The target, an Lrp/AsnC family transcriptional regulator from Actinomycetes, had this sequence: MITGYRAIVDPAKLGLGITAHIRLRTSHAQLEQALALASRTPDITAIRRVTGEDCLLCDVHCSDARRLETIIDSLARFGPVTTALVLHDYSARALTPAPE

The starting binder, an antibody Fv, had this sequence: VH: QVQLVQSGAEVKKPGASVKVSCKAFGYTLTDSDIHWVRQAPGQGLEWVGWINPEYGNSRYAQKFQGRVTMTRDTSISTAYMELSRLRSDDTAVYYCARERKGENIYFDSWGQGTMVTVSS VL: DIQMTQSPSSVSASVGDRVTIACQASQYIDNQLNWYQQRPGKAPQLLIYAASNLQSGVPSRFSGSGSGTDFTLTINSLQPEDFATYYCQQDYASPFTFGGGTKLEIK

In silico complex, binder last:
């Protein structure tokens, strides 16, 4: 079942030269507030709640390192942040049905 | 009622360190970040940094980076700020303040302040 | 860093007067601006958060307005307890800087 369509856009062509992944560890009590902040941050293009020590994974596309620092510092109020700067994006593969 | 009670005034010589305490009453310390703000005599307010007491992580203003350390002891509901390599222009009242949990960062409760005097 | 410029640096006024204090940010900060009152020898106290919302227990004679870069604090019908120093503070980006303060003195 196809749930939608969208263009694949080079973020650099939109002036978004920085791609990063931010992992935020936060408490259950602070999670709702952290989600609210992340959701209203336009540079954060995807948010995932994950198991383990990391609560939120955020995909970031922003203009420069100073903007990235601002985003990191705002999330860090809710707990430890680990940032990975994306150096190269290797193509995603098509979905494959689970083996039986 | 929320109350932040700070340690008493300190007099220090240049090059020494000072550690100011901030004890929280009326709420659970780990529910909010603690910010530190200083005010030199006759001057305005200057933000020093914050600590998240749940995890112990912190951020400092660049001018204090390398000289300030913020810690906490959750078992006694107390946050600490230590400033090292003191100089005369560090003379100020140091406040701890509680960040209101929410989307905005504002300080709804303040300690009474701790005067730190640095003189030869 | 975001610089916060307050004006005037001081103002003399009488009980019952209306006073307006301005705060300007060096860049866009949306509505992320807070106001504090500091009486002599006391810690600052929150008056207004998010540009225009009164903190619980603050008298309705205080009001805040503005967005973007230009903000105002207005005190209607000054009372004797309002003679203090007022600070704006932005919470848009670290470091969370304060304005230089506006001292409100009795005329």
């Amino acid at each position: 079942m196809i749930t939608g369509y969208r263009a694949i856009v080079d973020p650099a062509k939109l002036g978004l030269g920085i791609t990063a992944h931010i992992r935020l560890r936060t408490s259950h009590a602070q999670l709702e507030q952290a989600l609210a902040l992340a959701s209203r941050t336009p540079d954060i293009t995807a948010i995932r709640r994950v198991t383990g020590e990391d609560c939120l994974l955020c995909d970031v596309h922003c203009s420069d390192a100073r903007r990235l620092e601002t985003i990191i510092d705002s999330l860090a109020r809710f707990g430890p942040v680990t940032t990975a700067l994306v150096l190269h994006d290797y193509s995603a593969r098509a979905l494959t049905p689970a083996p039986e | 009622q929320v109350q932040l009670v700070q340690s008493g005034a300190e007099v220090k010589k240049p090059g020494a360190s000072v550690k100011v305490s901030c004890k929280a009453f009326g709420y659970t310390l780990t529910d909010s970040d603690i910010h530190w703000v200083r005010q030199a005599p006759g001057q305005g307010l200057e933000w020093v940094g914050w600590i998240n007491p749940e995890y112990g992580n912190s951020r400092y203003a660049q001018k204090f980076q390398g000289r300030v350390t913020m810690t906490r002891d959750t078992s006694i509901s107390t946050a600490y700020m230590e400033l090292s390599r003191l100089r005369s222009d560090d003379t100020a009242v140091y406040y701890c303040a509680r960040e209101r949990k929410g989307e905005n960062i504002y300080f709804d409760s303040w300690g009474q302040g701790t005067m730190v005097t640095v003189s030869s | 860093d975001i610089q916060m410029t307050q004006s005037p640096s001081s103002v003399s006024a009488s009980v019952g007067d209306r006073v307006t204090i301005a705060c300007q940010a060096s860049q866009y900060i949306d509505n992320q601006l807070n106001w504090y009152q500091q009486r002599p020898g006391k810690a600052p106290q929150l008056l207004i958060y998010a540009a225009s919302n009164l903190q619980s227990g603050v008298p309705s004679r205080f009001s805040g307005s503005g967005s973007g870069t230009d903000f105002t604090l207005t005190i209607n019908s000054l009372q004797p307890e309002d003679f203090a120093t007022y600070y704006c503070q932005q919470d848009y980006a670290s470091p969370f800087t304060f304005g230089g303060g506006t001292k409100l003195e009795i005329k």

The site combined two helical stretches of the target, one running from A29 to R40 and the other from T70 to F78, with the strand residue R25 and the loop residues T26, S27, G79 and P80. The antibody approached it mainly through CDR-H2 and CDR-H3. Antibody residues are marked VH or VL and numbered sequentially along each chain, while unmarked residues belong to the target. All structures and binding effects described here were computed, and none was measured. Each design made one swap in the parent sequence, meaning the best sequence up to that point.

The first design swapped D to E at VH position 33, in CDR-H1, where the aspartate only grazed R77. The modelled interaction got weaker, and the aspartate was kept. No reliable bound arrangement emerged, so there were no new contacts to explain the result. Since both residues are negatively charged, the extra length of glutamate may have been hard to accommodate.

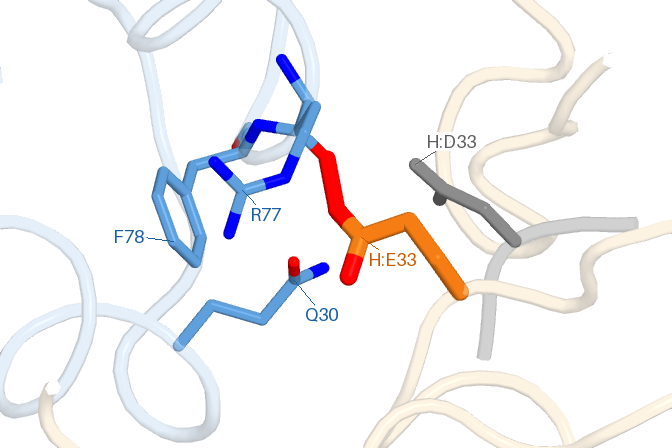
The swap of D to E at VH position 33 is shown near Q30, R77 and F78, with the old side chain in gray, the new one in orange and target residues in blue. Here and below, any dashes link polar atoms that lie close in one sampled model; the text counts only contacts that most of the models share.

In CDR-H2, the next design changed Y to F at VH position 55. The tyrosine lay against R25, T26, G79 and P80 and hydrogen-bonded to the backbone of T26 and S27. This design was a better predicted binder and became the parent sequence. Phenylalanine gave up those hydrogen bonds but kept the packing and extended it to S27. Elsewhere, VH E99 settled against R77 and VH E103 against A36. A hydroxyl must shed water to enter an interface, and here its bonds may not have repaid that cost.

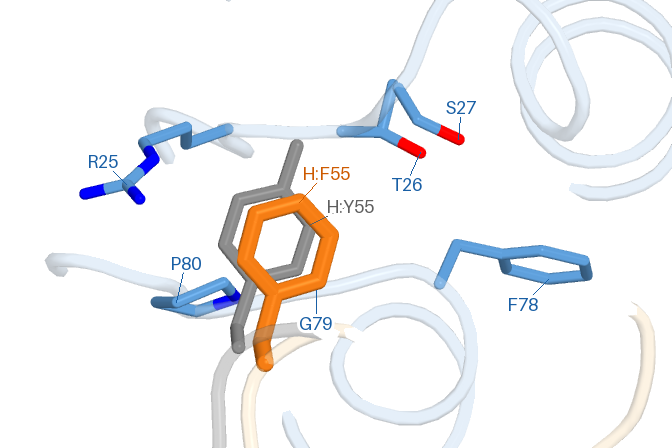
The swap of Y to F at VH position 55 is shown with R25, T26, S27, F78, G79 and P80.

A swap of F to L at VH position 55 then replaced the ring resting on R25, T26, S27, G79 and P80. The modelled interaction became far weaker, so phenylalanine stayed. The leucine variant could not be placed on the target with confidence. Leucine is also hydrophobic, but it is smaller and branched, which suggested that this patch needed the broad, flat face shared by phenylalanine and tyrosine.

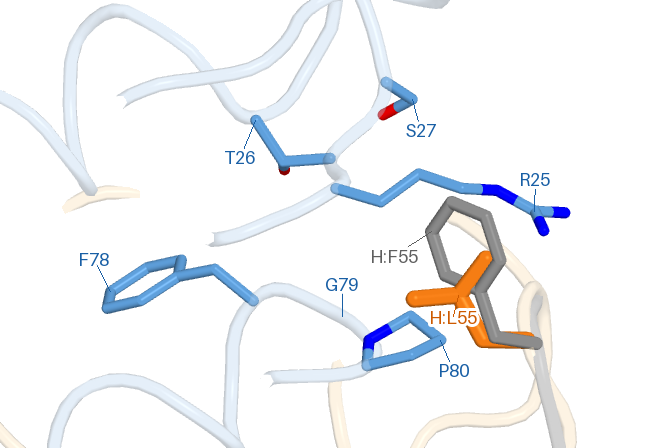
The swap of F to L at VH position 55 is laid onto the parent's pose, beside R25, T26, S27, F78, G79 and P80.

On the light chain, Y was changed to A at VL position 92, a CDR-L3 site that lightly brushed R67 and T70. Predicted binding was about the same, and the parent sequence was retained. Alanine made no lasting contact with the target. VH D33 and VH E99 stopped packing against R77, and the backbone of VH E103 lost its hydrogen bond to R40. That so large a side chain could go with so little effect suggested that it contributed little.

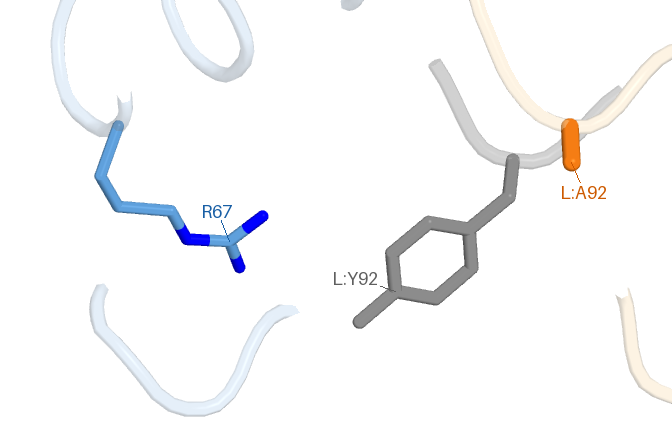
The swap of Y to A at VL position 92 is shown with R67.

Another design swapped W to Y at VH position 50, where the CDR-H2 tryptophan pressed against A76 and R77. It was a poorer predicted binder and was set aside. Tyrosine still lay against R77 and added a hydrogen bond to its backbone, but it no longer covered A76. VH D33 and VH N52 gained bonds to Q30, and VH D31 met A29. Meanwhile, VH N57 lost its bond to the G79 backbone, and CDR-H3 lost some packing on R77 and R40. The new polar contacts apparently could not replace the wider surface of tryptophan.

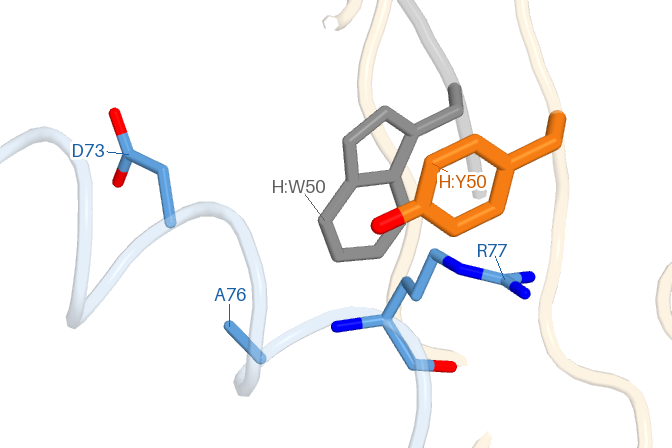
The swap of W to Y at VH position 50 is shown with D73, A76 and R77.

In CDR-H3, R was swapped to S at VH position 100, where the arginine had no consistent contact with the target. The modelled interaction got much stronger, and this design became the parent sequence. The backbones of VH S100 and VH K101 now hydrogen-bonded to Q33, while VH D33 and VH N52 bonded to Q30. VH E103 gave up its packing and salt bridge with R40. Because serine bonded through its backbone, the benefit was probably indirect: removing a bulky, charged side chain may have let the loop settle against the helix bearing Q30 and Q33.

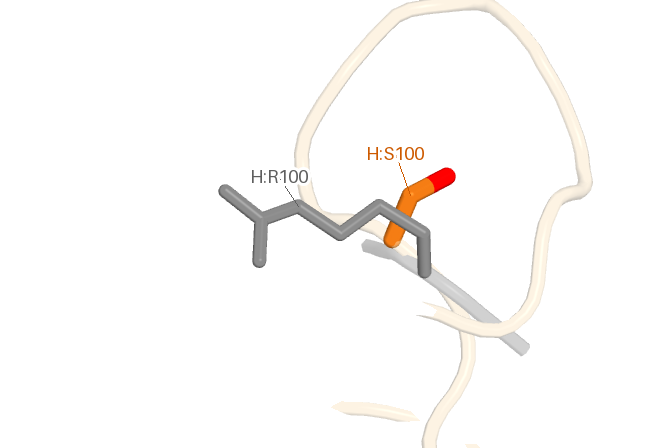
The swap of R to S at VH position 100 is shown, with no target residue near enough to be drawn.

Further along that loop, I was changed to F at VH position 105, where isoleucine leaned on R77. The modelled interaction was essentially unchanged, and the swap was not carried forward. Phenylalanine also rested on R77, while the backbone of VH K101 lost its bond to Q33. There seemed to be room for a larger nonpolar group, but no net reward for it.

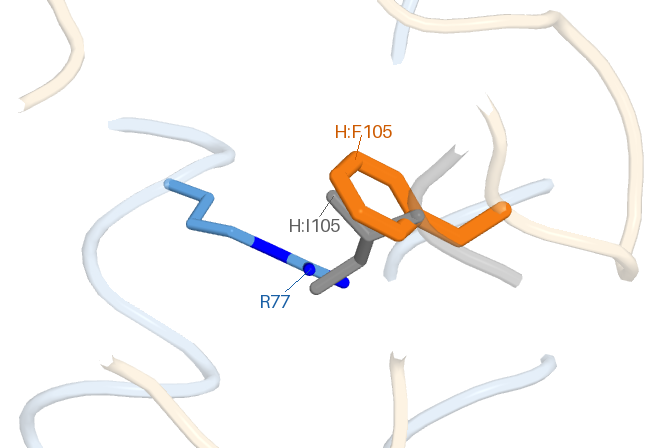
The swap of I to F at VH position 105 is shown with R77.

The same isoleucine, lying against R77, was replaced in a swap of I to L at VH position 105. The result was a better predicted binder, which took over as the parent sequence. Leucine kept the contact with R77, and VH K101 gained a side-chain hydrogen bond to Q33. Leucine and isoleucine are the same size and differ in where they branch, so the gain probably came from a shape that let the surrounding loop fit more comfortably.

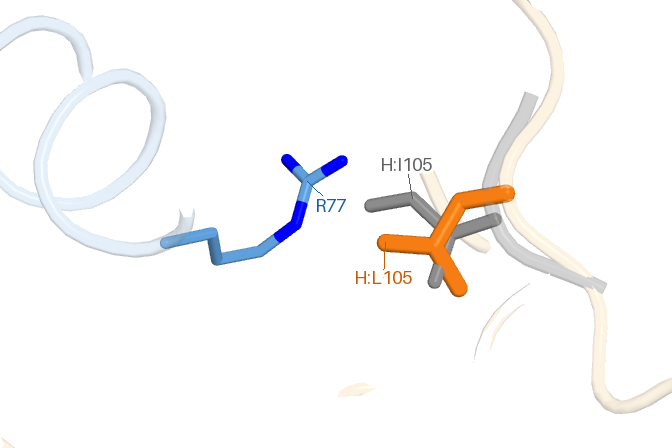
The swap of I to L at VH position 105 is shown with R77.

Next came E to L at VH position 99, in CDR-H3, where the glutamate formed a salt bridge with R77. This design was a far poorer predicted binder and was dropped. It yielded no trustworthy model of the complex. R77 was already flanked by nonpolar antibody side chains, and removing its negative partner probably made its positive charge costly to bury.

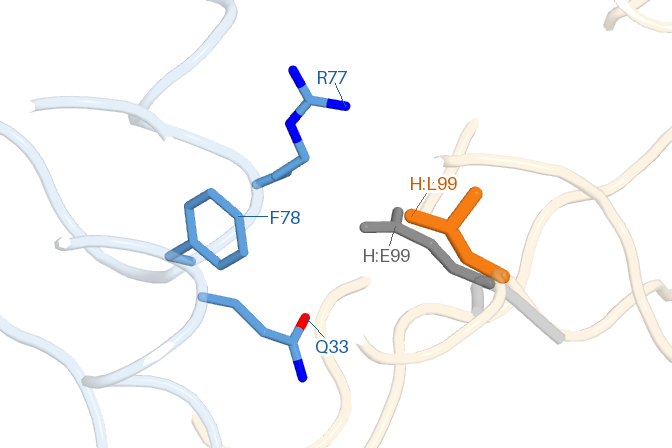
The swap of E to L at VH position 99 is shown with Q33, R77 and F78.

Back in CDR-H2, N was swapped to Q at VH position 52. The asparagine hydrogen-bonded to Q30 and to the backbone of R77, linking the two helical parts of the site. The modelled interaction weakened, and asparagine remained. Glutamine kept the bond to Q30 and lay against Q30 and F78, but the bond to the R77 backbone was gone. The same amide on a longer arm seemed unable to meet both partners at once.

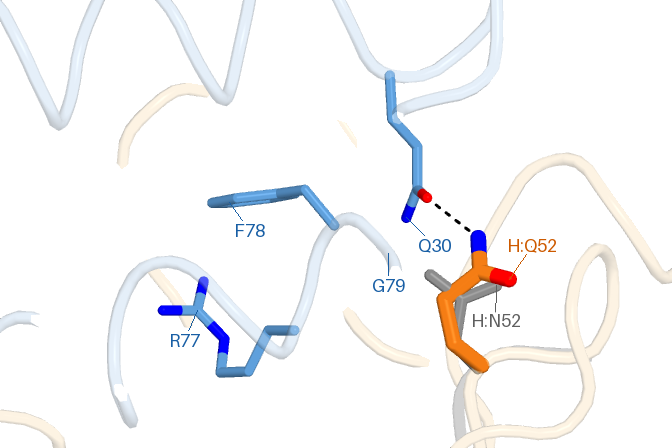
The swap of N to Q at VH position 52 is shown with Q30, R77, F78 and G79.

A swap of W to D at VH position 50 removed the ring that covered A76 and R77. The modelled interaction got much weaker, leaving the parent sequence as it was. Aspartate found no stable contact, despite the positive charge of R77. VH R59 and VL S94 gained hydrogen bonds to D73, but VH S100 and VH K101 lost bonds to Q33, and VL F96 came away from R77. Together with the tyrosine result, this suggested that the position depended on a large packing surface, for which a short acid was no substitute.

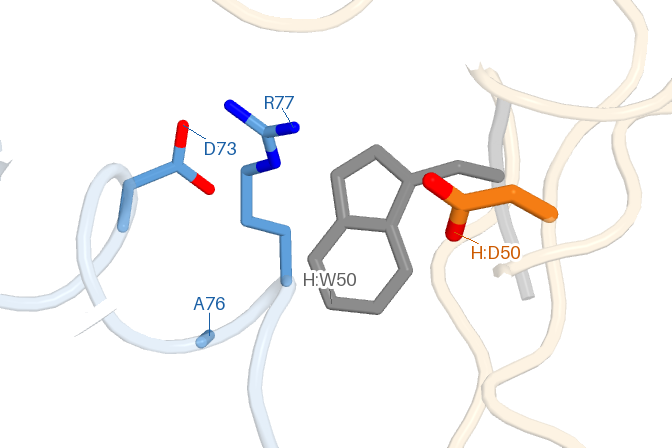
The swap of W to D at VH position 50 is shown with D73, A76 and R77.

The following design changed G to Y at VH position 102, where the CDR-H3 backbone hydrogen-bonded to Q33. It proved a poorer predicted binder, and glycine was kept. The backbone bond survived and VH E103 regained its salt bridge with R40, but VH K101 lost its side-chain bond to Q33. The tyrosine ring made no contact of its own. Glycine permits backbone angles that other residues resist, so the swap may have strained the loop.

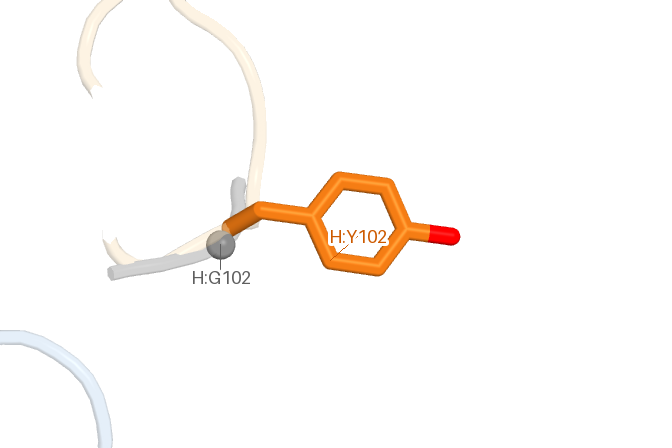
The swap of G to Y at VH position 102 is shown, with no target residue close enough to appear.

L was then changed to H at VH position 105, where leucine sat against R77. This gave a much poorer predicted binder, and leucine stayed. Histidine touched R77 and even hydrogen-bonded to it. However, VH D33 and VH N52 lost their bonds to Q30, with VH D33 now meeting R77, and VH E54 traded its packing on S27 for bonds to S27 and Q30. Since the phenylalanine ring had been tolerated here, polarity was a likelier cause than bulk.

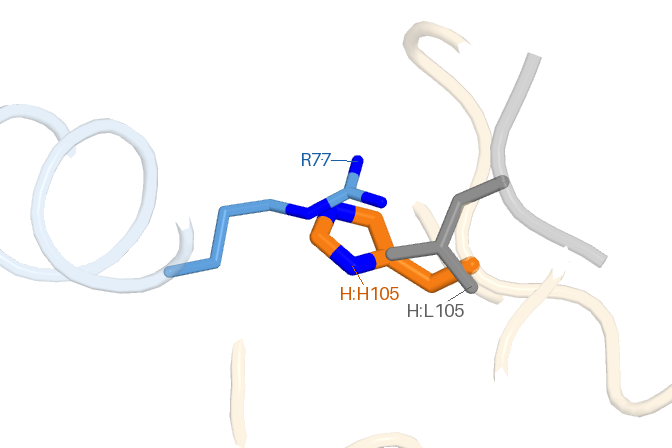
The swap of L to H at VH position 105 is shown with R77.

A swap of L to Q at VH position 105 altered the same contact with R77. The modelled interaction became far weaker, and the design was not kept. Glutamine still lay on R77, as VH D33 now did too. Hydrogen bonds were lost between VH D33 and Q30, VH S100 and Q33, and VH K101 and the A29 backbone. As with histidine, a polar group here appeared to unsettle bonds elsewhere even though the local contact persisted.

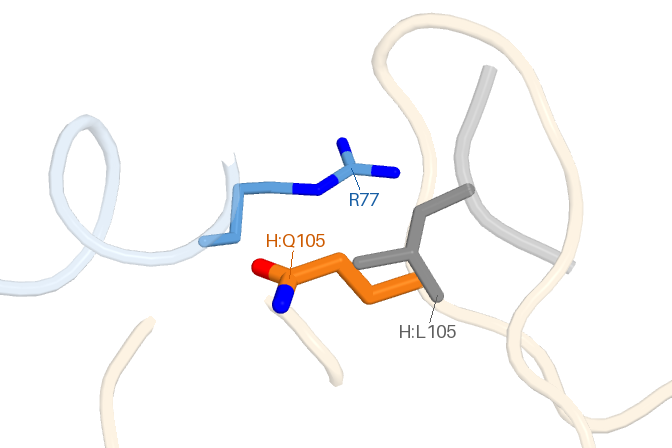
The swap of L to Q at VH position 105 is shown with R77.

Changing N to G at VH position 52 removed the side chain that bridged Q30 and the R77 backbone. The design was a far poorer predicted binder, so the parent sequence stood. No dependable binding geometry was found. Loss of the bridging amide was the simplest explanation, though added flexibility in CDR-H2 may have contributed.

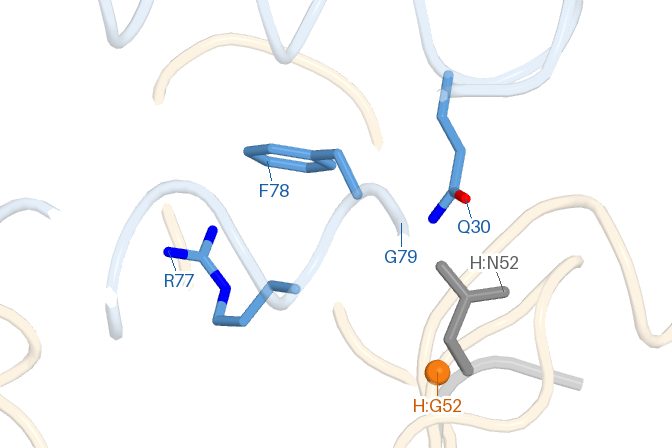
The swap of N to G at VH position 52 is laid onto the parent's pose, beside Q30, R77, F78 and G79.

The asparagine bonded to Q30 and the R77 backbone was also replaced in a swap of N to M at VH position 52. The modelled interaction got much weaker, and asparagine was retained. Here too, the antibody's placement on the target was uncertain. Methionine fills space but cannot reproduce an amide's hydrogen bonds. Glutamine had cost less than either glycine or methionine, which suggested that the amide mattered most and its reach came second.

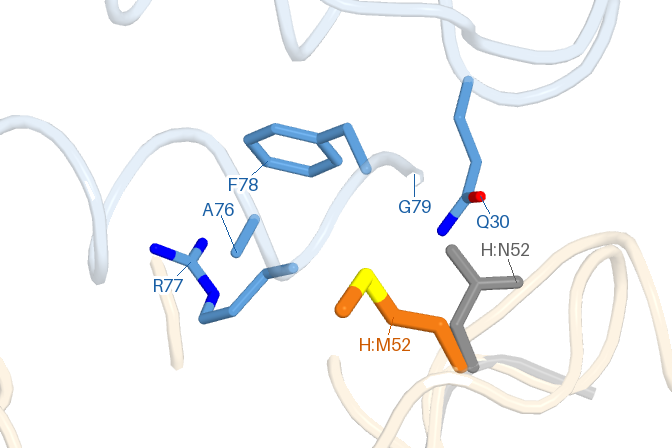
The swap of N to M at VH position 52 is laid onto the parent's pose, beside Q30, A76, R77, F78 and G79.

The best design overall carried Y to F at VH position 55, R to S at VH position 100 and I to L at VH position 105. It was a far better predicted binder than the start, and its interface was modelled with confidence.

Its sequence was: VH: QVQLVQSGAEVKKPGASVKVSCKAFGYTLTDSDIHWVRQAPGQGLEWVGWINPEFGNSRYAQKFQGRVTMTRDTSISTAYMELSRLRSDDTAVYYCARESKGENLYFDSWGQGTMVTVSS VL: DIQMTQSPSSVSASVGDRVTIACQASQYIDNQLNWYQQRPGKAPQLLIYAASNLQSGVPSRFSGSGSGTDFTLTINSLQPEDFATYYCQQDYASPFTFGGGTKLEIK

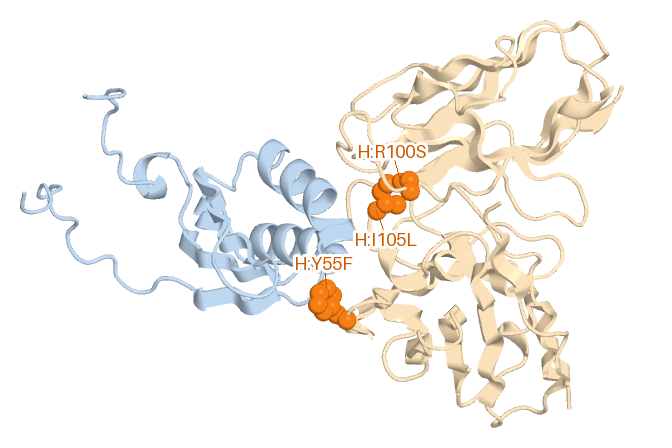
The whole final complex is shown with the target in pale blue, the binder in pale orange and the side chains that differ from the start as orange spheres.

Taken together, the predictions favored a binder that surrounded R77 with nonpolar surface while answering its charge. That meant a broad tryptophan at VH position 50, a leucine at VH position 105 and a glutamate at VH position 99. VL F96 also lay against R77 and VH R59 paired with D73, although neither was varied. On the patch formed by R25 to S27, G79 and P80, the preferred residue at VH position 55 was an aromatic one without a hydroxyl.

Around Q30 and Q33, the predictions favored compact residues and well-placed hydrogen bonds. Aspartate at VH position 33 met Q30, and asparagine at VH position 52 linked Q30 to the R77 backbone. Serine and glycine at VH positions 100 and 102 flanked VH K101 in a stretch whose backbone bonded to Q33. The changes to avoid were lengthening these compact residues, removing the amide at VH position 52 or the charge at VH position 99, shrinking or removing the rings at VH positions 50 and 55, and putting a polar side chain at VH position 105. An added hydrogen bond or salt bridge was not enough to improve predicted binding when it came with one of those changes.